The surface this binder covers runs from a helix across a sheet and its neighbouring loops, mixing hydrophobic patches with charged side chains. It belongs to a DUF4251 domain-containing protein from Sphingobacteriaceae, and the binder is a helical minibinder of 83 residues.

The target sequence: MKKLTSIWLLAMLCIIGKTTFAQSGNAETDAIIKQMRNQNSKGTIHFEAMGASITDNATVIKGPKGIYDLGSSFLTDHGDGAQVHLFLAKIQTGTQLLLQNKDASTIAMINGTVYQVTGTANLKVSGKNVSGTFTGVLYAVAKNKSKAATVPSGKISGNFNNLNLSL

The starting binder: MSFERAKRLVRDFVGRGRGDTEEVARLVEEAFREAEEAGITPEELLEAADEKFFDAINEPLDARELMNIQSIRRFAHFLRQRR

Modelled complex:
């Protein structure tokens, strides 16, 4: 018996996003979002790619399968929609590959296009504080296809500072 | 955190994603109801759902869908940390 079939339905929420009226904000949710931003306000990520220069609040969280997700902490309102999510096997000082395998594909989203990113990150870790740099090559992902492009679109580079590792 | 508060907060947050449907609200309501009936805490529900969200980012998504998924994951993660 599938005890929690509705958990699967939660994952469908963002995939079925269609144009409708979906406004439902309230003061408590606003306060929590503000608190979330304030608690992570020291953590930042900066990256440059495809003519864009983006700075955002950032965190690193431990995700499923022991894979860490380091990147932008919140959706912006500007409509440019730039994010990066570095999937990492470990949070440890030193250089490691940005994950690109069946379990995780490091991604960037810039000017409405999704890219797979191949490259490396160099971390400096002190307790739960994570800083460092990353570089990579962007390969565009077309909607409704199983593979990213084989011709690179460009390069990405960035740095992150004072991210708090959230377990 | 109580089921009613967790449900309300998640529902309100996903409704801010622009273009969300009434289906989104119903799915959230059903998921929390099912979890409560099964004796699963809100934190356990959000943790179990994270695996599904994580798998979803490997689907062929457009940028808006991907941003929404990642934003929901961050919000849910924060809620789990609040006790």
């Amino acid at each position: 018996m599938k005890k929690l079939t509705s958990i699967w339905l939660l994952a469908m929420l963002c995939i079925i996003g269609k144009t409708t009226f979906a406004q439902s904000g309230n003061a408590e949710t606003d306060a929590i979002i503000k608190q979330m931003r304030n608690q992570n306000s020291k953590g930042t990520i900066h990256f440059e790619a495809m003519g864009a220069s983006i700075t955002d609040n950032a965190t690193v969280i431990k995700g499923p399968k022991g894979i860490y997700d380091l990147g932008s902490s919140f959706l912006t309102d500007h409509g440019d929609g730039a994010q990066v999510h570095l999937f990492l096997a470990k949070i440890q000082t030193g250089t490691q590959l940005l994950l690109q395998n069946k379990d995780a594909s490091t991604i960037a989203m810039i000017n409405g296009t999704v890219y797979q990113v191949t490259g490396t990150a160099n971390l400096k870790v002190s307790g739960k504080n994570v800083s460092g740099t990353f570089t990579g090559v962007l390969y565009a992902v077309a909607k409704n296809k199983s593979k990213a492009a084989t011709v690179p679109s460009g390069k990405i580079s960035g740095n992150f500072n004072n991210l708090n590792l959230s377990l | 955190m109580s089921f009613e508060r967790a449900k309300r907060l998640v529902r309100d947050f996903v409704g801010r994603g622009r273009g969300d449907t009434e289906e989104v609200a119903r799915l959230v309501e059903e998921a929390f109801r099912e979890a409560e009936e099964a004796g699963i805490t809100p934190e356990e529900l959000l943790e179990a759902a994270d695996e599904k969200f994580f798998d979803a980012i490997n689907e062929p998504l457009d940028a808006r869908e991907l941003m929404n998924i990642q934003s929901i994951r961050r919000f849910a993660h924060f809620l789990r940390q609040r006790r």

Every structure and binding change here is computed, not measured. Mutated residues are the binder's, and the partners they touch are the target's.

Arg16 in helix 1 touches Gly25 and Ile33 and pairs with Asp30; in helix 4, Gln70 hydrogen-bonds to Asp69 and His85, and His77 meets Ile61. Does the binder attach better after p.Arg16Thr, p.Gln70Tyr and p.His77Gln? No, it is predicted to attach less well. No reliable pose emerges, so lost polar contacts are only a suspected cause.

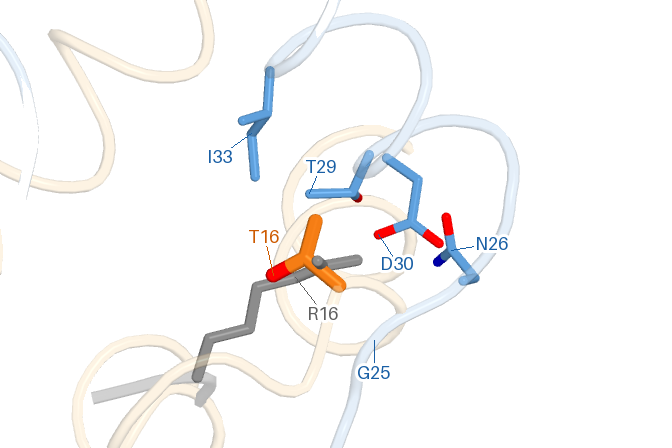
The p.Arg16Thr mutation overlaid on the earlier pose, old side chain gray and new orange, with target Gly25, Asp30 and Ile33 in blue. Throughout, dashed lines are the polar contacts of just the one model drawn; the discussion ignores those that don't recur across predictions.

Met67 in helix 4 rests against Gln83 and Met109. How would binding shift with p.Met67Gln? It is predicted to strengthen greatly. The binder repositions, and glutamine keeps both partners, reaches Leu75 and hydrogen-bonds to the Gly81 backbone, suggesting that an amide suits this partly polar spot. This mutant becomes the working design.

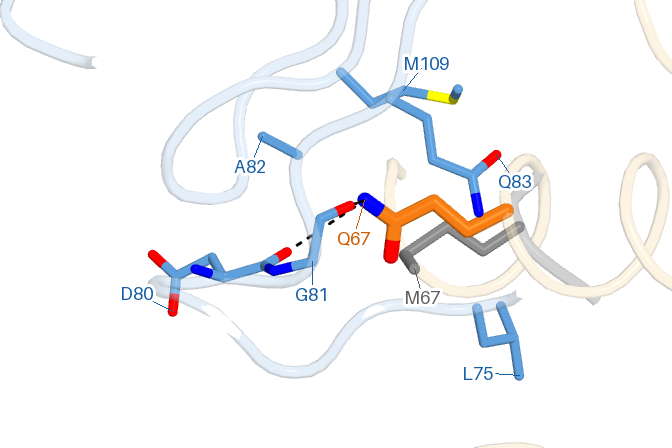
The p.Met67Gln mutation among target Leu75, Gly81, Gln83 and Met109.

In the loops, Gly17 has no stable partner and Pro60 touches Asn144 and Lys145; Phe78 in helix 4 covers Ile32, Gln35, Met36 and Gln39. Are p.Gly17Leu, p.Pro60Arg and p.Phe78Trp a gain or a loss? A large predicted loss. The binder cannot be placed with confidence, leaving the cause unclear.

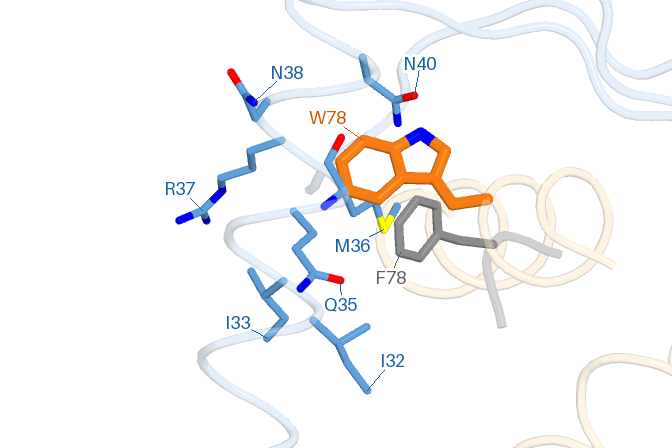
The p.Phe78Trp mutation overlaid on the earlier pose, near target Ile32, Gln35 and Met36.

Phe13 in helix 1 touches Ile33, Arg16 pairs with Asp30, and Arg74 in helix 4 bonds to Thr59, Asp69 and Ser72. What is the outcome of p.Phe13Gln, p.Arg16Tyr and p.Arg74Phe? Severely impaired binding, as modelled. There is no trustworthy pose, but removing arginines from acidic partners is plausibly costly.

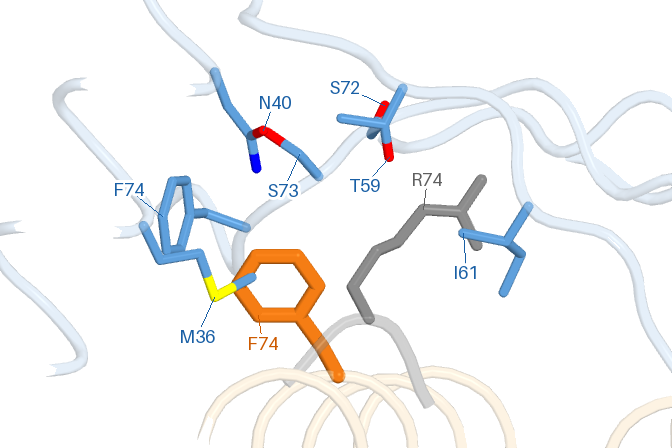
The p.Arg74Phe mutation overlaid on the earlier pose, near target Thr59, Ile61 and Ser72.

Ser71 in helix 4 hydrogen-bonds to the Leu75 backbone. Would the binder hold any differently with p.Ser71Leu? Yes, far more weakly in the prediction. Leucine only grazes Leu75, the pose moves, and helix 1 loses its salt bridges to target Glu28. The position probably needs a polar side chain.

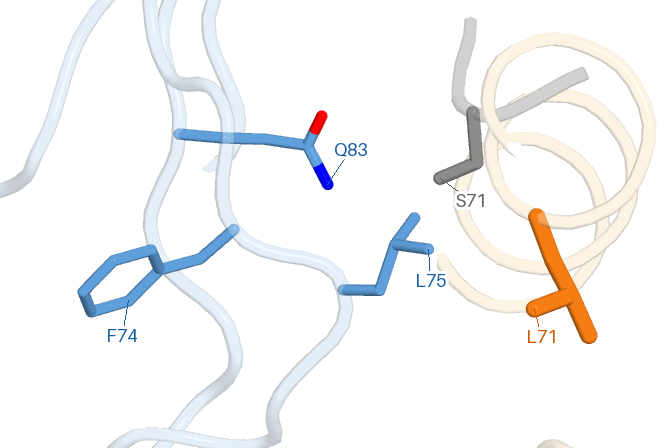
The p.Ser71Leu mutation beside target Phe74, Leu75 and Gln83.

Arg16 holds Thr29, Asp30 and Ile33, while in the loops Arg18 skims the Leu75 region and Asp62 brushes Val114. If we make p.Arg16Leu, p.Arg18Phe and p.Asp62Met, do we lose affinity? Yes, predicted affinity falls sharply. No dependable pose results; losing the Asp30 salt bridge may contribute.

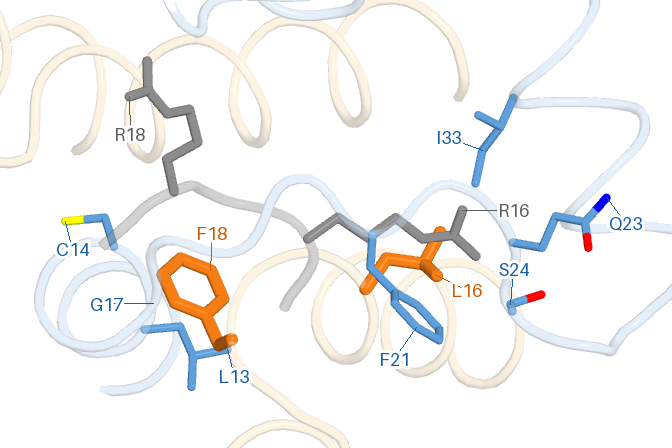
The p.Arg16Leu and p.Arg18Phe mutations with target Leu13, Phe21 and Ile33.

Leu45 in helix 3 has no lasting contact, Gln70 bonds to Asp69 and His85, and Ser71 to Leu75. Does the binder attach better after p.Leu45Ala, p.Gln70Asn and p.Ser71Asp? Yes, it is predicted to. In a shifted pose, Ala45 grazes Trp8, Asn70 bonds to the Ser73 backbone, and Asp71 keeps the Leu75 backbone bond while meeting Phe74, although Gln67 loses its bond to Gly81. Short polar side chains may suit this target loop, but no mutation earns the credit alone. All three enter the working design.

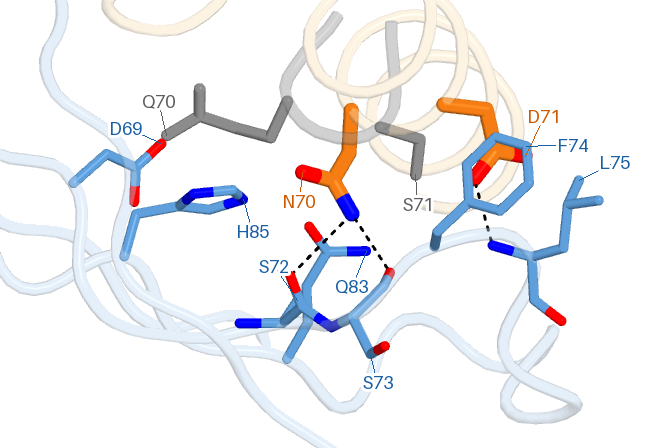
The p.Gln70Asn and p.Ser71Asp mutations beside target Ser73, Phe74, Leu75 and His85.

Pro42 in helix 3 and loop residue Glu59 lack stable partners; His77 touches Ile61 and Leu167 and hydrogen-bonds to Ser166. How would binding shift with p.Pro42Glu, p.Glu59Ser and p.His77Tyr? It is expected to weaken. The pose moves, Glu42 and Ser59 stay unengaged, and Tyr77 retains only Ile61, so histidine may fit better against the target's chain end.

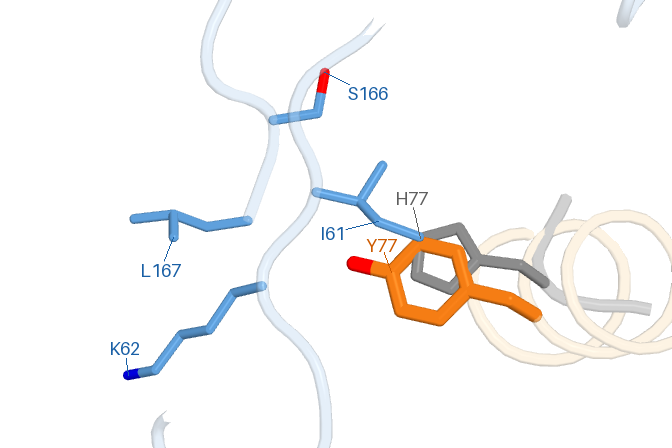
The p.His77Tyr mutation near target Ile61, Ser166 and Leu167.

Gly17 brushes Thr20 and Ala22, while loop residue Thr41 and Ala56 in helix 3 touch nothing consistently. Are p.Gly17Leu, p.Thr41Ser and p.Ala56Leu a gain or a loss? A computed gain. Leu17 merely skims Leu75 and the others remain unengaged, but the binder resettles, with Phe13 reaching Leu75 and Arg16 bonding to the Asn26 backbone. The benefit may therefore be indirect. The working design takes all three.

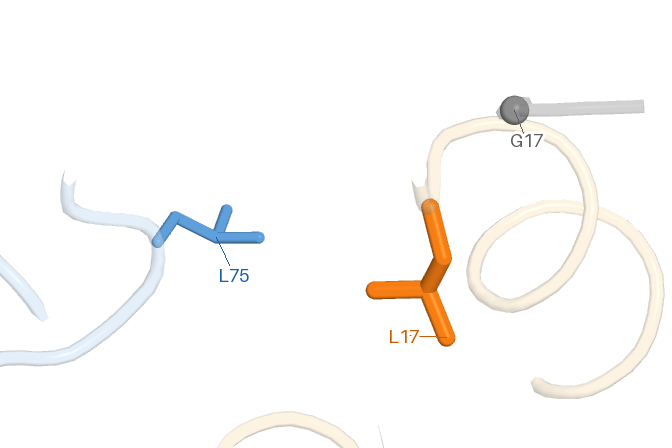
The p.Gly17Leu mutation near target Leu75, with the old binder overlaid on the new pose.

Phe78 now lies against Ile32 and Met36. What comes of p.Phe78Met? Impaired binding, by prediction. Methionine touches Gln35 and Met36 but gives up Ile32, suggesting that a ring covers this hydrophobic patch better than a flexible chain.

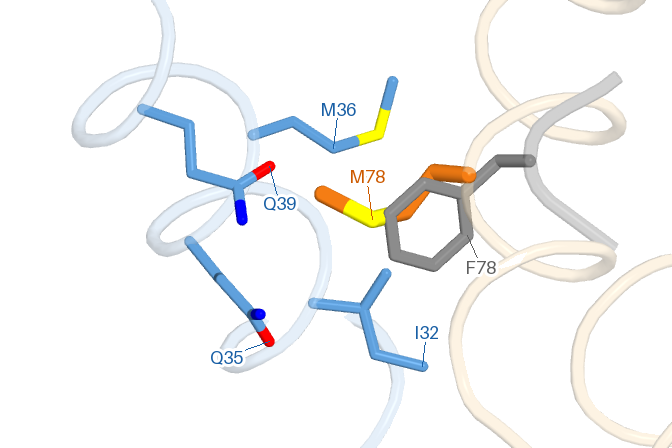
The p.Phe78Met mutation with target Ile32, Gln35 and Met36.

Glu51 in helix 3 touches Pro64, Pro60 sits against Val141, Lys143 and Lys145, and Asp62 pairs with Lys143. Would the binder hold differently with p.Glu51Asp, p.Pro60Val and p.Asp62Asn? Yes, more weakly in the model. Asp51 hardly reaches Pro64, Val60 disengages, and neutral Asn62 loses the salt bridge, probably loosening the grip on this lysine-bearing target loop.

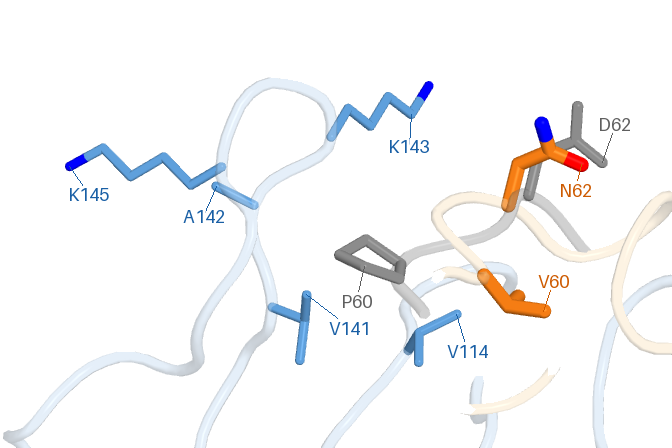
The p.Pro60Val and p.Asp62Asn mutations near target Val141, Lys143 and Lys145.

Arg16 engages Asn26, Thr29, Asp30 and Ile33, Leu17 skims Leu75, and His77 meets Ile61 and Leu167. Do we lose affinity with p.Arg16Glu, p.Leu17Arg and p.His77Asn? Yes, computed affinity drops steeply. In an altered pose, Arg17 rests on Leu75, Asn77 loses Leu167, and Glu16 sits near Asp30, where repulsion presumably replaces attraction.

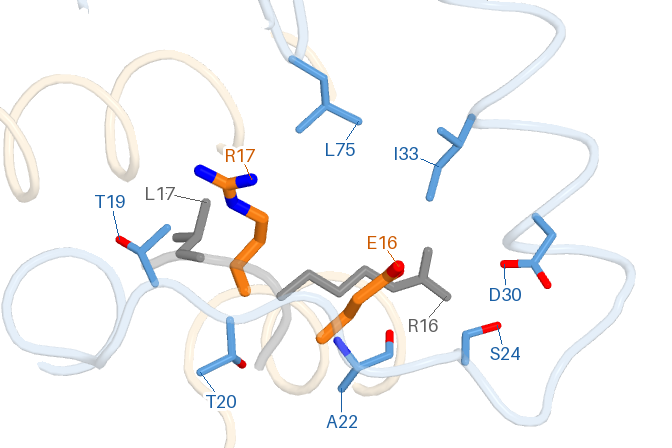
The p.Arg16Glu and p.Leu17Arg mutations with target Thr20, Asp30 and Leu75.

Return to Phe78, against Ile32 and Met36. Does the binder attach better after p.Phe78Tyr? No, predicted binding is about as before. Tyrosine keeps both contacts and hydrogen-bonds to Gln35, a bond that may only repay the cost of taking its hydroxyl out of water. The working design keeps phenylalanine.

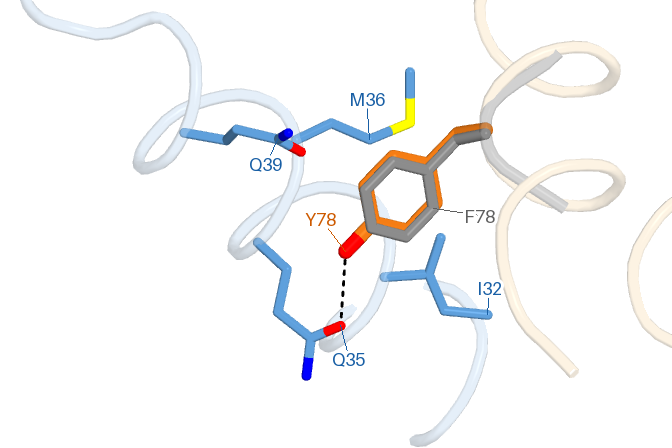
The p.Phe78Tyr mutation beside target Ile32, Gln35 and Met36.

Ile57 in helix 3 contacts His85 and Phe87, Pro60 meets the Lys143 loop, and Arg73 in helix 4 touches Ile61 and pairs with Asp69. How would binding shift with p.Ile57Val, p.Pro60His and p.Arg73Tyr? It is predicted to weaken greatly. Val57 and His60 keep no stable contact, and Tyr73 cannot form the salt bridge; any of these losses could matter.

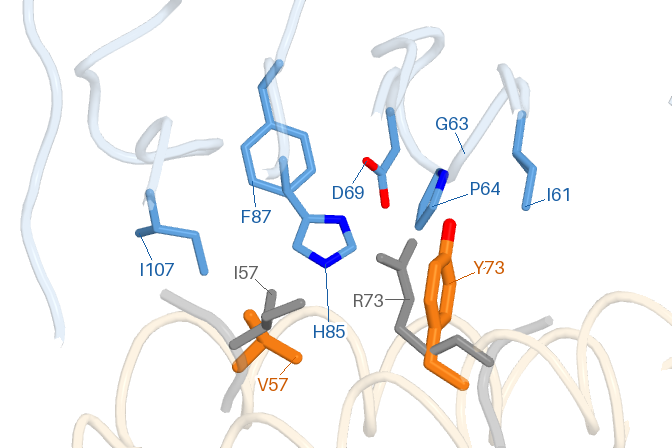
The p.Arg73Tyr and p.Ile57Val mutations with target Ile61, Asp69, His85 and Phe87.

Ile57 rests on His85 and Phe87, Asn70 bonds to the Ser73 backbone, and Gln81 in helix 4 touches Leu167. Are p.Ile57Leu, p.Asn70Glu and p.Gln81Ala a gain or a loss? Neither; the prediction is a wash, and they are not kept. Leu57 only brushes Phe87 and Ile107, Glu70 approaches the like-charged Asp69, and Ala81 disengages. These contacts do not explain the tolerance.

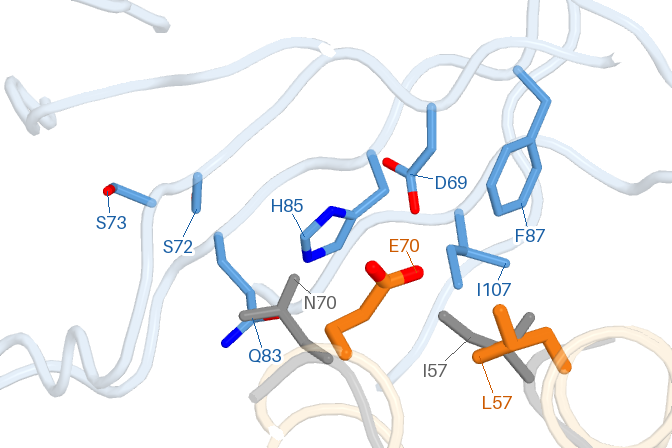
The p.Asn70Glu and p.Ile57Leu mutations near target Asp69, His85 and Phe87.

Arg16 bonds to Asn26, lies along Thr29 and Ile33, and pairs with Asp30. What is the outcome of p.Arg16Ala alone? Greatly impaired binding, as computed. Alanine loses all these partners and touches Phe21 and Ser24 instead, suggesting that both arginine's reach and its charge matter.

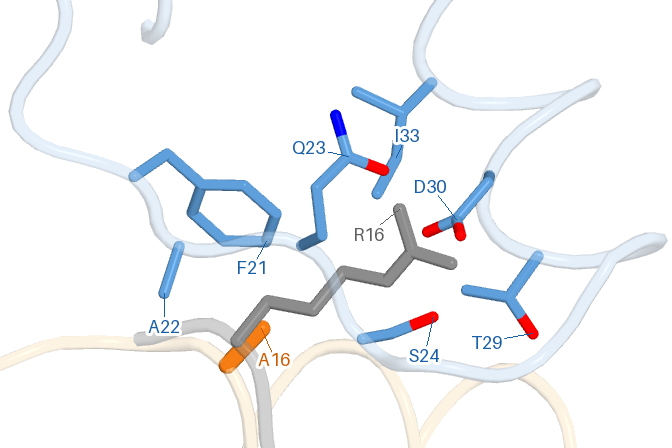
The p.Arg16Ala mutation with target Phe21, Ser24, Asp30 and Ile33.

Asn70 touches His85 and bonds to the Ser73 backbone. Would the binder hold differently with p.Asn70Glu alone? Yes, more weakly by prediction. Glutamate keeps His85 but trades the hydrogen bond for likely repulsion from Asp69. Its companion mutations may have offset this earlier, though how is unclear.

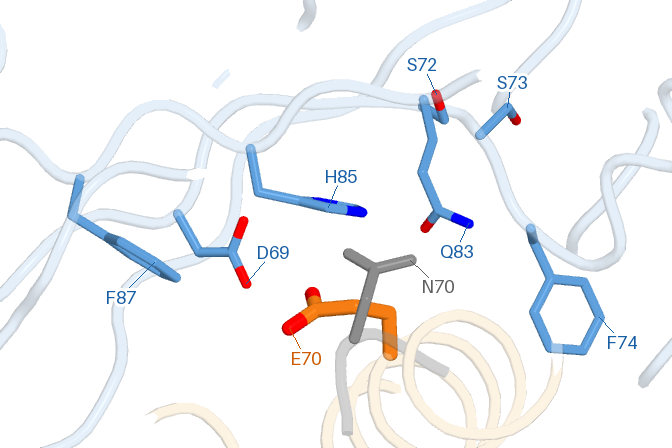
The p.Asn70Glu mutation beside target Asp69, Ser73 and His85.

The best design overall carries p.Gly17Leu, p.Thr41Ser, p.Leu45Ala, p.Ala56Leu, p.Met67Gln, p.Gln70Asn and p.Ser71Asp. It is predicted to bind far better than the start, through a confidently modelled interface.

Its sequence: MSFERAKRLVRDFVGRLRGDTEEVARLVEEAFREAEEAGISPEEALEAADEKFFDLINEPLDARELQNINDIRRFAHFLRQRR

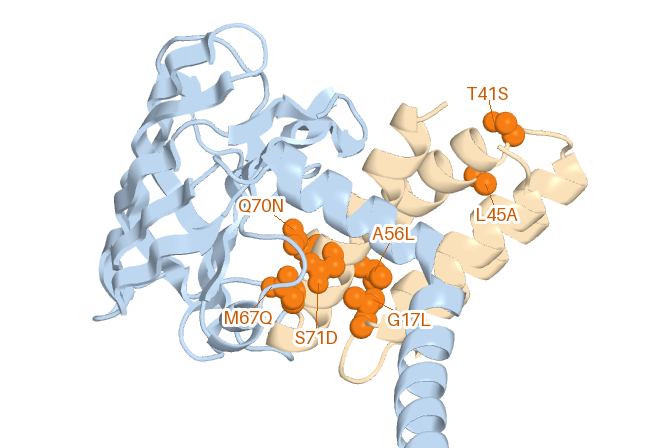
The final complex, target pale blue and binder pale orange, with side chains that differ from the start as orange spheres.

So what does this target want? The predictions favor binder arginines facing its acidic residues: most clearly Arg16 at Asp30, and, judging only from combined mutations, Arg73 and Arg74 at Asp69. They favor short polar side chains at binder positions 70 and 71, bonding to the backbone of target Ser73 and Leu75. Glutamine is preferred to methionine at binder position 67, although its contacts do not persist in the final pose.

For packing, the predictions favor phenylalanine or tyrosine at binder position 78, over Ile32 and Met36. Less certainly, they favor keeping binder His77 against Ile61 and Leu167, and binder Pro60 and Asp62 at the Lys143 loop. They argue against removing or reversing the charge of binder Arg16, placing glutamate at 70, putting leucine at 71, or trading the ring at 78 for methionine.